# Designing a nanobody against a cold-shock domain protein

The target is a protein containing a cold-shock domain (CSD), and the binder is a nanobody, numbered sequentially along its chain.

Target sequence: MHNRLLGTVKWFHEDHGMGVISSDEEEVDYFVTQLAIIEGGQGSLQEGERVSFEPVIEGVACWAFNVIREQP

Starting nanobody: QVQLVESGGGVVQPGRSLRLSCAASGSIIYILEMGWYRQAPGKQRELVASIKVGKGEINYADSVKGRFTISRDNSKNTMYLQMNSLKPEDTAVYYCYADILRRRPGGGYEIEEYWGQGTQVTVSS

The predicted pose of the binder on its target:
């Protein structure tokens, strides 16, 4: 059973391939890497984009995995 | 506060090997990129090797491809540069650098670039 959250991209640094997603339901921001975006290494995100993702806790931070852009 | 500390430099003969280490410590959420630059006397600092962690990419300068290997032990925030088949032209001060995601004291996040103090590598007979 997949646990997916909805959120909005706060920022994405394309040169590093990393950014932050603000989830709709939680006060904790989720970090995202380019490698976690479903469209592969081609994937990039822009501030304000709507996404869905699987939350994963790793180390001291929360991460977004299997990130999918949600269509407008 | 973040610090990068290099080690492993020294004086070696041509054709020999050295392994440099770079340890990152301090308030680190995530290391986005780590790598090595080098600077010989009278020359500009040049990229040697880098790891872009979020992209899963490794890059090498043409002058070191096939001879140097960059790697990382993520659990210890330590990066290595294995330098094989060293040549006199590899003589330089080697600096590790990192782009590090950290939490701002007043809230929010920032990405900042950090540099080590440098370690001397001398390749000479």
């Amino acid at each position: 059973m997949h646990n997916r959250l909805l959120g909005t991209v706060k920022w994405f640094h394309e040169d590093h391939g990393m950014g932050v997603i603000s989830s709709d339901e939680e006060e904790v921001d989720y970090f995202v890497t380019q490698l976690a975006i479903i469209e592969g290494g081609q994937g990039s995100l822009q501030e304000g984009e709507r996404v869905s993702f699987e939350p994963v806790i790793e180390g001291v931070a929360c991460w977004a995995f299997n990130v999918i852009r949600e269509q407008p | 506060q973040v610090q990068l500390v290099e080690s492993g430099g020294g004086v070696v003969q041509p054709g020999r090997s050295l392994r440099l280490s770079c340890a990152a410590s301090g308030s680190i959420i995530y290391i986005l990129e780590m790598g090595w630059y080098r600077q010989a006397p009278g020359k500009q600092r040049e990229l040697v090797a880098s790891i872009k962690v979020g992209k899963g990419e490794i890059n090498y300068a043409d002058s070191v491809k096939g001879r140097f290997t960059i790697s990382r032990d993520n659990s210890k925030n330590t990066m290595y540069l294995q330098m094989n088949s060293l040549k006199p032209e590899d003589t330089a001060v080697y600096y590790c650098y990192a782009d590090i995601l950290r939490r701002r004291p007043g809230g929010g996040y920032e990405i900042e670039e950090y540099w080590g103090q440098g370690t001397q590598v001398t390749v000479s007979s």

The site spans the target's strand residues Trp11, His13, Met18, Asp29, Phe31 and Trp63, a loop containing Asp15 and His16, and helical Gln34 and Leu35. Nothing here was made or tested: structures and outcomes are all computed.

Each step edits the running best, initially the starting nanobody, and is compared with it. Edited positions always belong to the binder.

## CDR1 and CDR2 around the target's His16

Problem: Gly54 in CDR2 forms a backbone hydrogen bond with target Gln34, and Asp99 in CDR3 bonds to target His16. What does G54M+D99Y do?

Solution: It is predicted to destabilize the complex, and the model cannot place the binder reliably. Either larger side chain might disrupt those bonds.

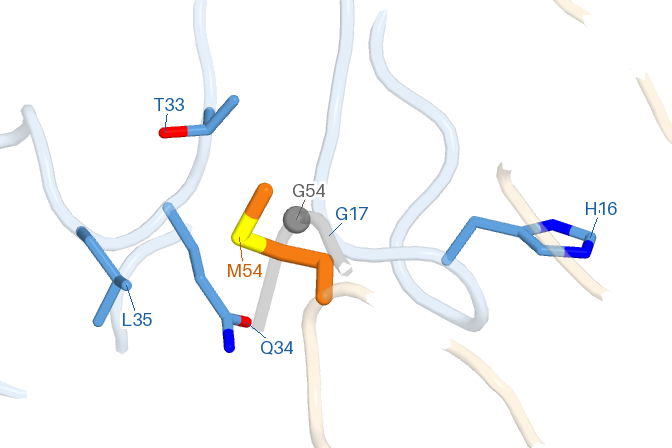
G54M near target His16, Gln34 and Leu35, with the old side chain gray, the new one orange and target residues blue. The close-ups each come from a single predicted structure, whose polar contacts are dashed; some don't hold up in repeat predictions, and the text doesn't count them.

Problem: Leu32 in CDR1 rests on target His16 and Met18, and Lys55 in CDR2 on target His16, Gly17 and Gln34. How does L32A+K55L fare?

Solution: The pair is predicted to be neutral and is not kept. Ala32 reaches only His16, and Gly54 loses its bond. Leu55 retains lysine's contacts, perhaps because both offer a hydrocarbon stretch.

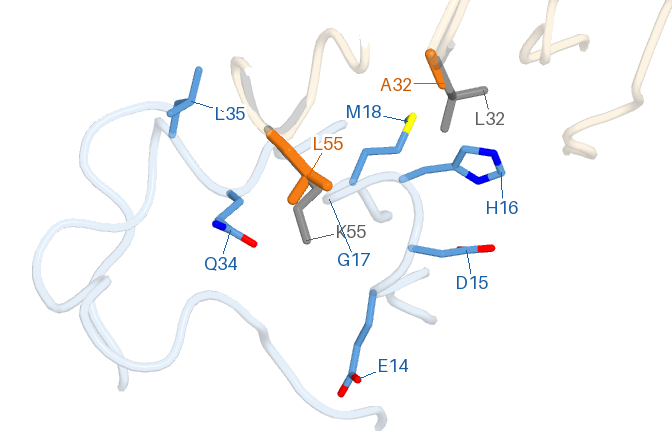
L32A+K55L beside target His16, Gly17, Met18 and Gln34.

Problem: Tyr30 in CDR1 lies against target Met18 and Trp63, and Leu32 against His16 and Met18. What follows from Y30H+L32F?

Solution: Predicted affinity is lower, with no dependable binding geometry. Histidine may cover the hydrophobic surface less well, or phenylalanine may crowd it.

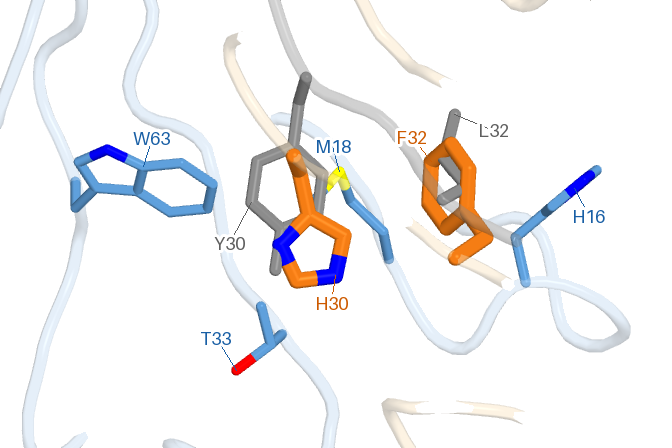
Y30H+L32F with target His16, Met18 and Trp63.

## The Leu35 edge and the aromatic patch

Problem: Gly56 in CDR2 grazes target Leu35, while Tyr109 in CDR3 sits on target Trp11 and Phe31. What about G56R+Y109F?

Solution: This variant is expected to be a weaker binder. Its placement is uncertain, so neither the added arginine nor the missing hydroxyl can be singled out.

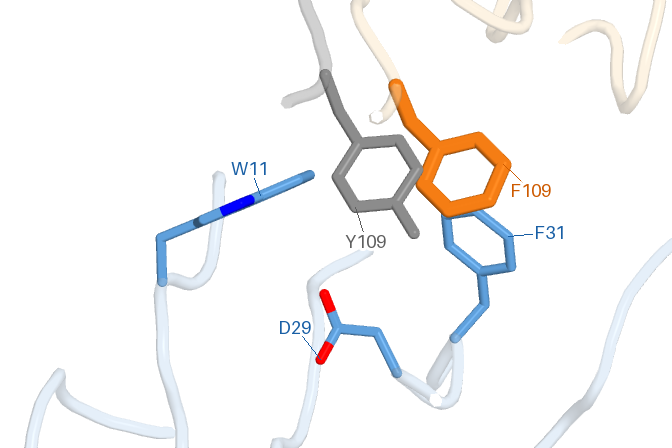
Y109F near target Trp11, Asp29 and Phe31.

Problem: With Gly56 only brushing target Leu35, what does G56A change?

Solution: Predicted affinity is about the same, and glycine stays. The new methyl meets Leu35, a contact apparently too minor to matter.

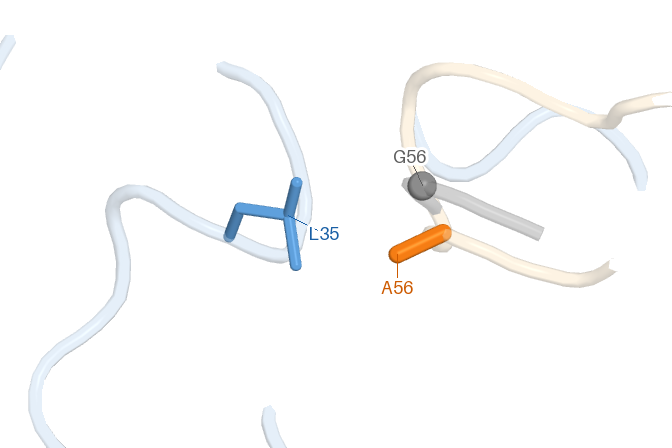
G56A beside target Leu35.

Problem: What happens when Y109E removes the ring lying on target Trp11 and Phe31?

Solution: The edit is predicted to be neutral and is set aside. The modelled arrangement is unreliable, so contacts cannot explain this tolerance.

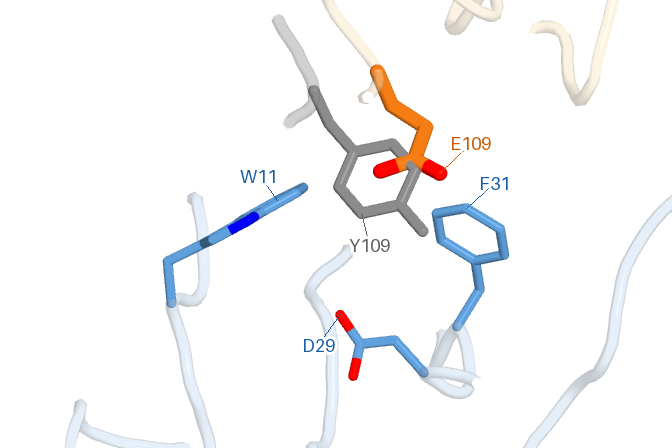
Y109E with target Trp11, Asp29 and Phe31.

Problem: Glu33 in CDR1 has no lasting target contact, and Tyr109 covers target Trp11 and Phe31. How does E33D+Y109Q compare?

Solution: Predicted binding hardly moves, leaving the running best unchanged. Binder Asp33 bonds to target His16 and binder Lys55 to target Gln34, while Gln109 only skims target Trp11, Val20 and Asp29. The new bonds may offset lost ring packing.

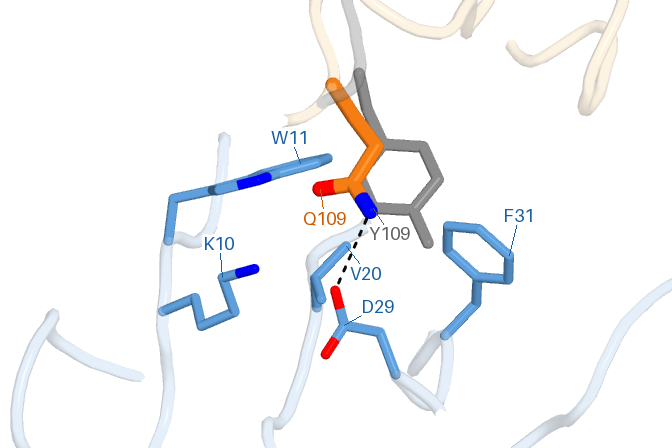
Y109Q near target Trp11, Val20, Asp29 and Phe31.

## The Asp15 loop and the CDR3 contacts

Problem: Leu32 contacts target His16 and Met18, and Lys52 in CDR2 just reaches target Asp15. What is the effect of L32V+K52N?

Solution: The pair is predicted to boost binding and becomes the running best. Val32 keeps both contacts, and Asn52 bonds to the Asp15 backbone. Compact side chains may let the loop settle closer.

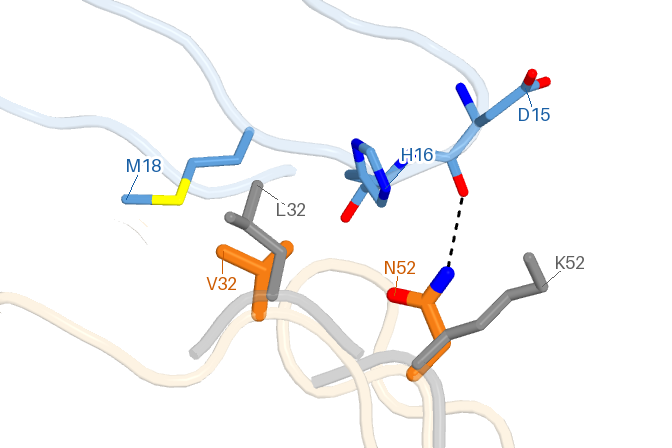
L32V+K52N beside target Asp15, His16 and Met18.

Problem: Val32 touches target His16 and Met18, and Gly54 now pairs with the backbone of target Gln34 and Leu35. What does V32F+G54H do?

Solution: It is predicted to be strongly deleterious, and no trustworthy docking emerges. Both positions may lack room for a ring, though the edits are not separated.

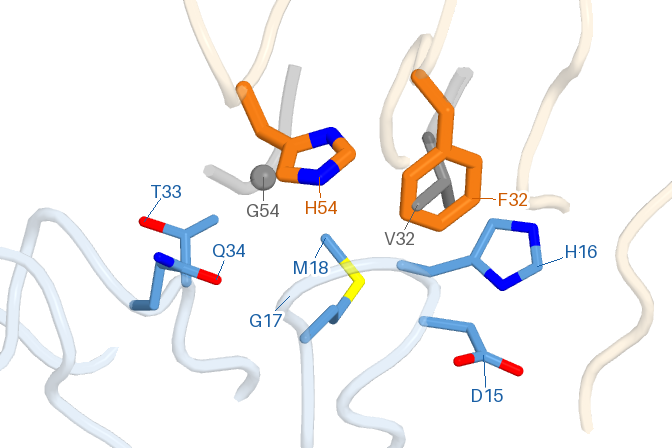
V32F+G54H among target His16, Met18 and Gln34.

Problem: Arg103 in CDR3 makes glancing contact with target Val60. Does R103G matter?

Solution: It is predicted to be neutral, and arginine remains. Gly103 has no persistent contact, and binder Lys55 slips off target His16. The position seems peripheral.

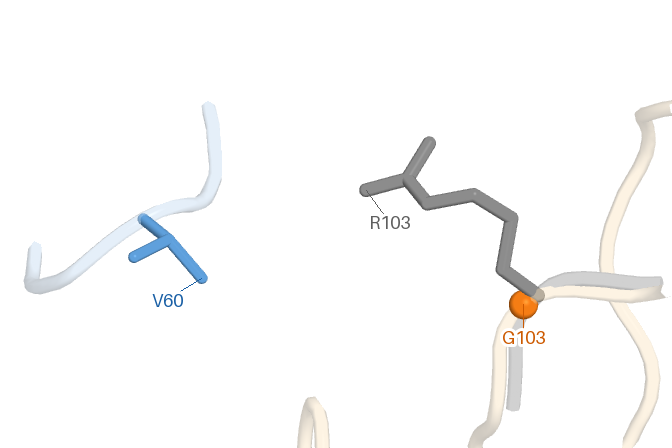
R103G near target Val60.

Problem: Pro105 in CDR3 has no stable target contact, and Tyr109 now lies on target Asp29 and Phe31. What comes of P105S+Y109H?

Solution: Predicted affinity is higher, and both edits carry forward. His109 keeps that packing and hydrogen-bonds to Asp29, while Ser105 stays clear. Binder Leu101 and Ile111 gain target Trp11, and Ile111 also reaches target Met18. A compact polar ring plausibly suits this spot, although Ser105 could help by reshaping the loop.

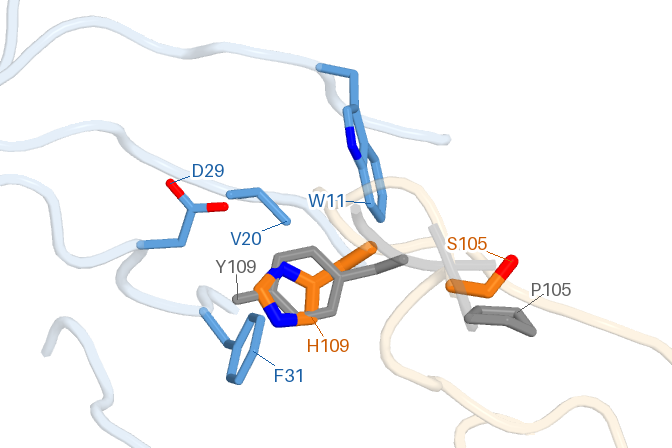
P105S+Y109H with target Trp11, Asp29 and Phe31.

Problem: Tyr30 contacts target Met18, Thr33 and Trp63, and Asn52 bonds to the target's Asp15 backbone. How does Y30F+N52D fare?

Solution: The pair is predicted to diminish binding. Phe30 loses Thr33, and Asp52 only grazes Asp15 and His16. Binder Lys55 trades target Gly17 for Asp15, and Ile111 leaves Met18. Aspartate cannot donate asparagine's bond and may repel Asp15, but the lost hydroxyl could also count.

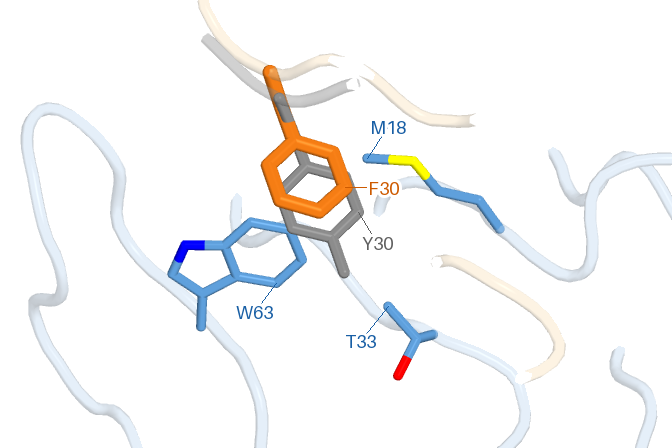
Y30F beside target Met18, Thr33 and Trp63.

Problem: Asn52 holds the target's Asp15 backbone, and Ile111 in CDR3 nestles among target Trp11, His13, His16 and Met18. What about N52E+I111L?

Solution: A much weaker binder is expected, with no clear bound orientation. Another acid near Asp15 may be unwelcome, or leucine's different branching may fit poorly.

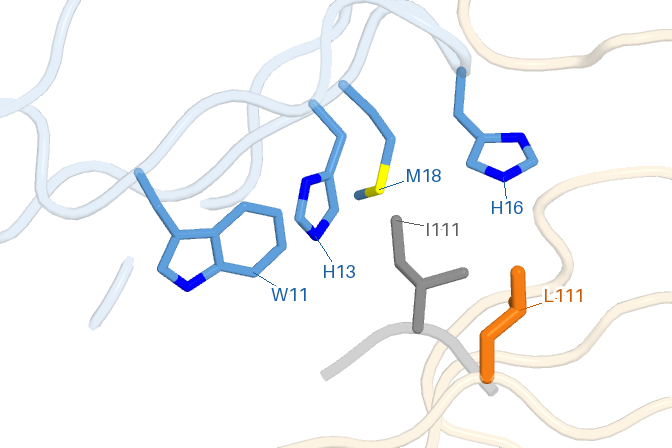
I111L among target Trp11, His13, His16 and Met18.

Problem: Val32 rests on target His16 and Met18. What does restoring leucine with V32L do?

Solution: It is predicted to destabilize the complex. Leu32 touches the same residues, but binder Lys55 loses target Gly17, His109 its bond to target Asp29, and Ile111 its contact with target Trp11. The extra bulk probably shifts the binder, suggesting that valine contributed to the earlier gain.

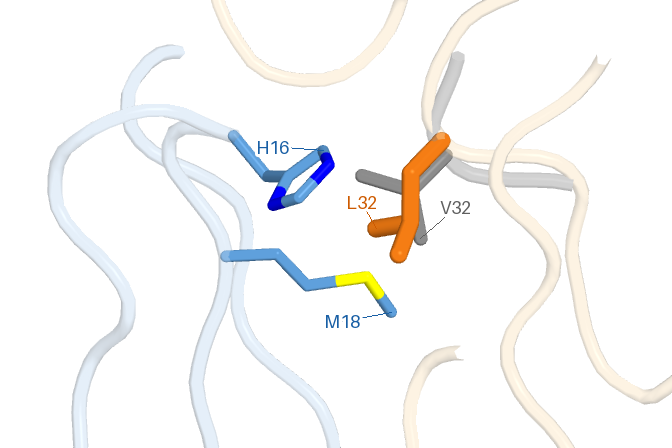
V32L against target His16 and Met18.

## The CDR2 loop and the Asp29 edge

Problem: Val53 in CDR2 scarcely meets target Leu35. What does V53P do?

Solution: Predicted affinity is far higher, making this the running best. Pro53 itself still only brushes Leu35, but its neighbours change. Binder Asn52 moves its bond from the target's Asp15 backbone to that of His16, Lys55 bonds to the Asp15 backbone, and Gly54 gains a backbone bond to Leu35, which has come and gone in earlier models. Proline likely holds CDR2 in a favorable shape.

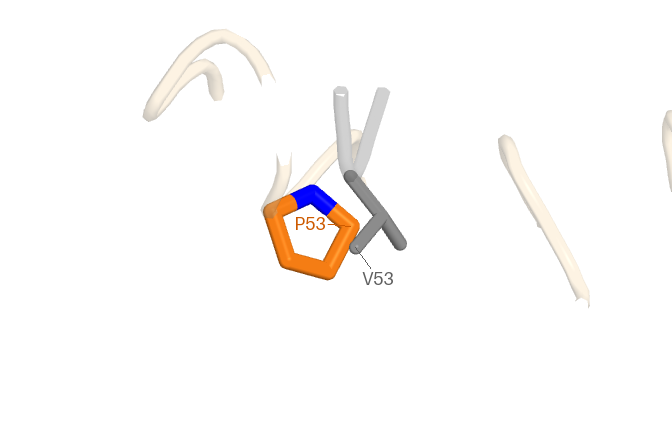
V53P, with no target residue close enough to be drawn.

Problem: His109 bonds to target Asp29 and leans on target Phe31. How does H109K compare?

Solution: The edit is predicted to be deleterious. Lys109 retains only Phe31, while binder Ile29 loses Phe31 and Leu101 loses target Trp11. Despite its positive charge, flexible lysine apparently lacks histidine's geometry for engaging Asp29.

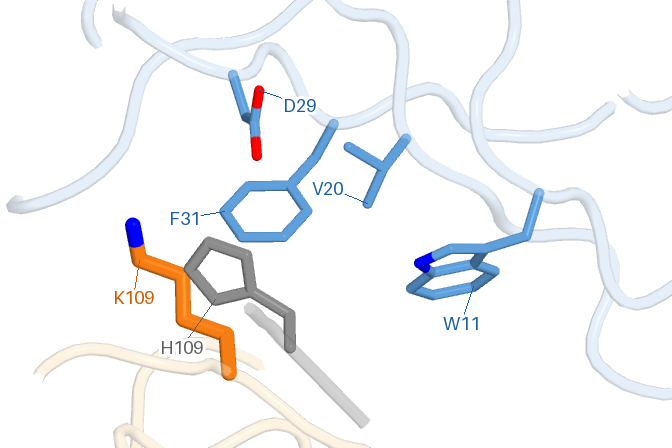
H109K near target Trp11, Asp29 and Phe31.

Problem: Lys55 bonds to the target's Asp15 backbone and runs along His16, Gly17 and Gln34, while Gly56 skims target Leu35. What follows from K55V+G56D?

Solution: Predicted binding falls sharply. Val55 keeps only Gln34, Asp56 stays marginal, and binder Gly54 loses its bond to Gln34. Valine is probably too short to span the site, though aspartate may also distort the turn.

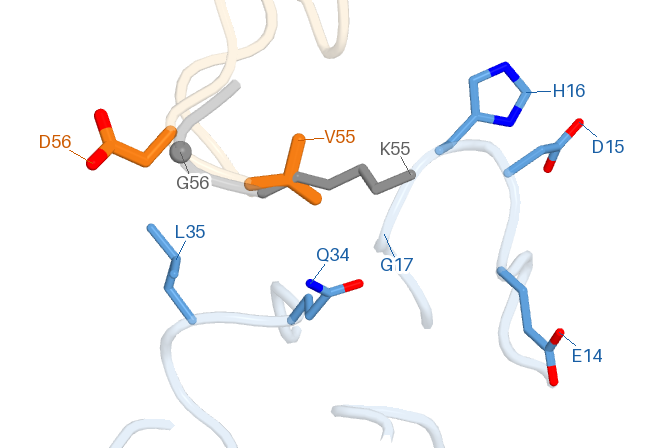
K55V+G56D with target Asp15, His16, Gln34 and Leu35.

Problem: Pro53 has only slight contact with target Leu35. What does P53S change?

Solution: This variant is expected to be a weaker binder. Ser53 is equally marginal, but binder Asn52 returns to the target's Asp15 backbone, and the bonds from Gly54 to Leu35 and Lys55 to Asp15 vanish. This supports a role for proline's rigidity.

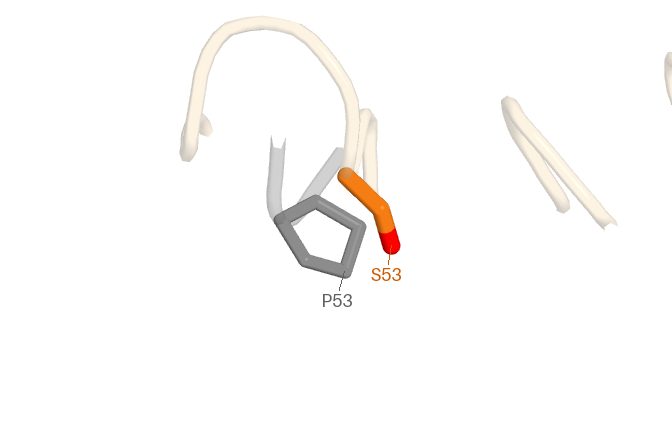
P53S, with no target residue near enough to be shown.

## The whole interface

The best design carries L32V+K52N+V53P+P105S+Y109H. Its predicted affinity is far higher than the starting nanobody's, and its modelled interface is moderately confident.

Final nanobody: QVQLVESGGGVVQPGRSLRLSCAASGSIIYIVEMGWYRQAPGKQRELVASINPGKGEINYADSVKGRFTISRDNSKNTMYLQMNSLKPEDTAVYYCYADILRRRSGGGHEIEEYWGQGTQVTVSS

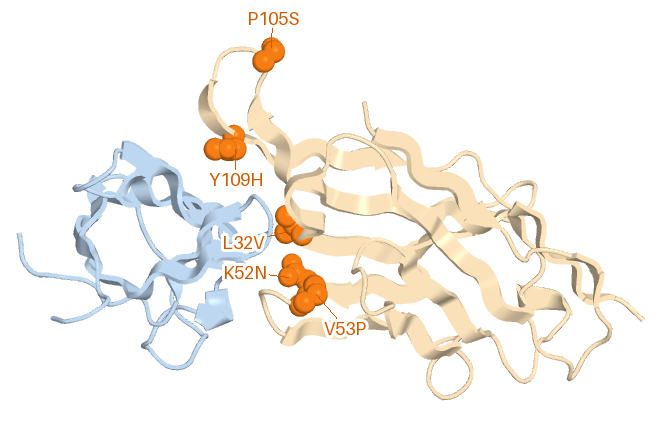
The final complex, with the target pale blue, the binder pale orange and side chains that differ from the start as orange spheres.

The predictions favor hydrophobic cover for the target's Trp11, Met18, Phe31 and Trp63, supplied by binder Ile29, Tyr30, Leu101 and Ile111, with a compact valine at 32. Around that core they favor well-placed hydrogen bonds: binder Asp99 to target His16, and a small polar ring at 109 to target Asp29.

In CDR2, they favor a neutral amide at 52, rigid proline at 53, glycine at 54 and a long side chain at 55, together engaging the target backbone at Asp15, His16, Gln34 and Leu35. They disfavor leucine at 32, serine at 53 and lysine at 109. Rings at 32, bulk at 54, acids at 52 and valine at 55 also look best avoided, though that evidence comes only from paired edits.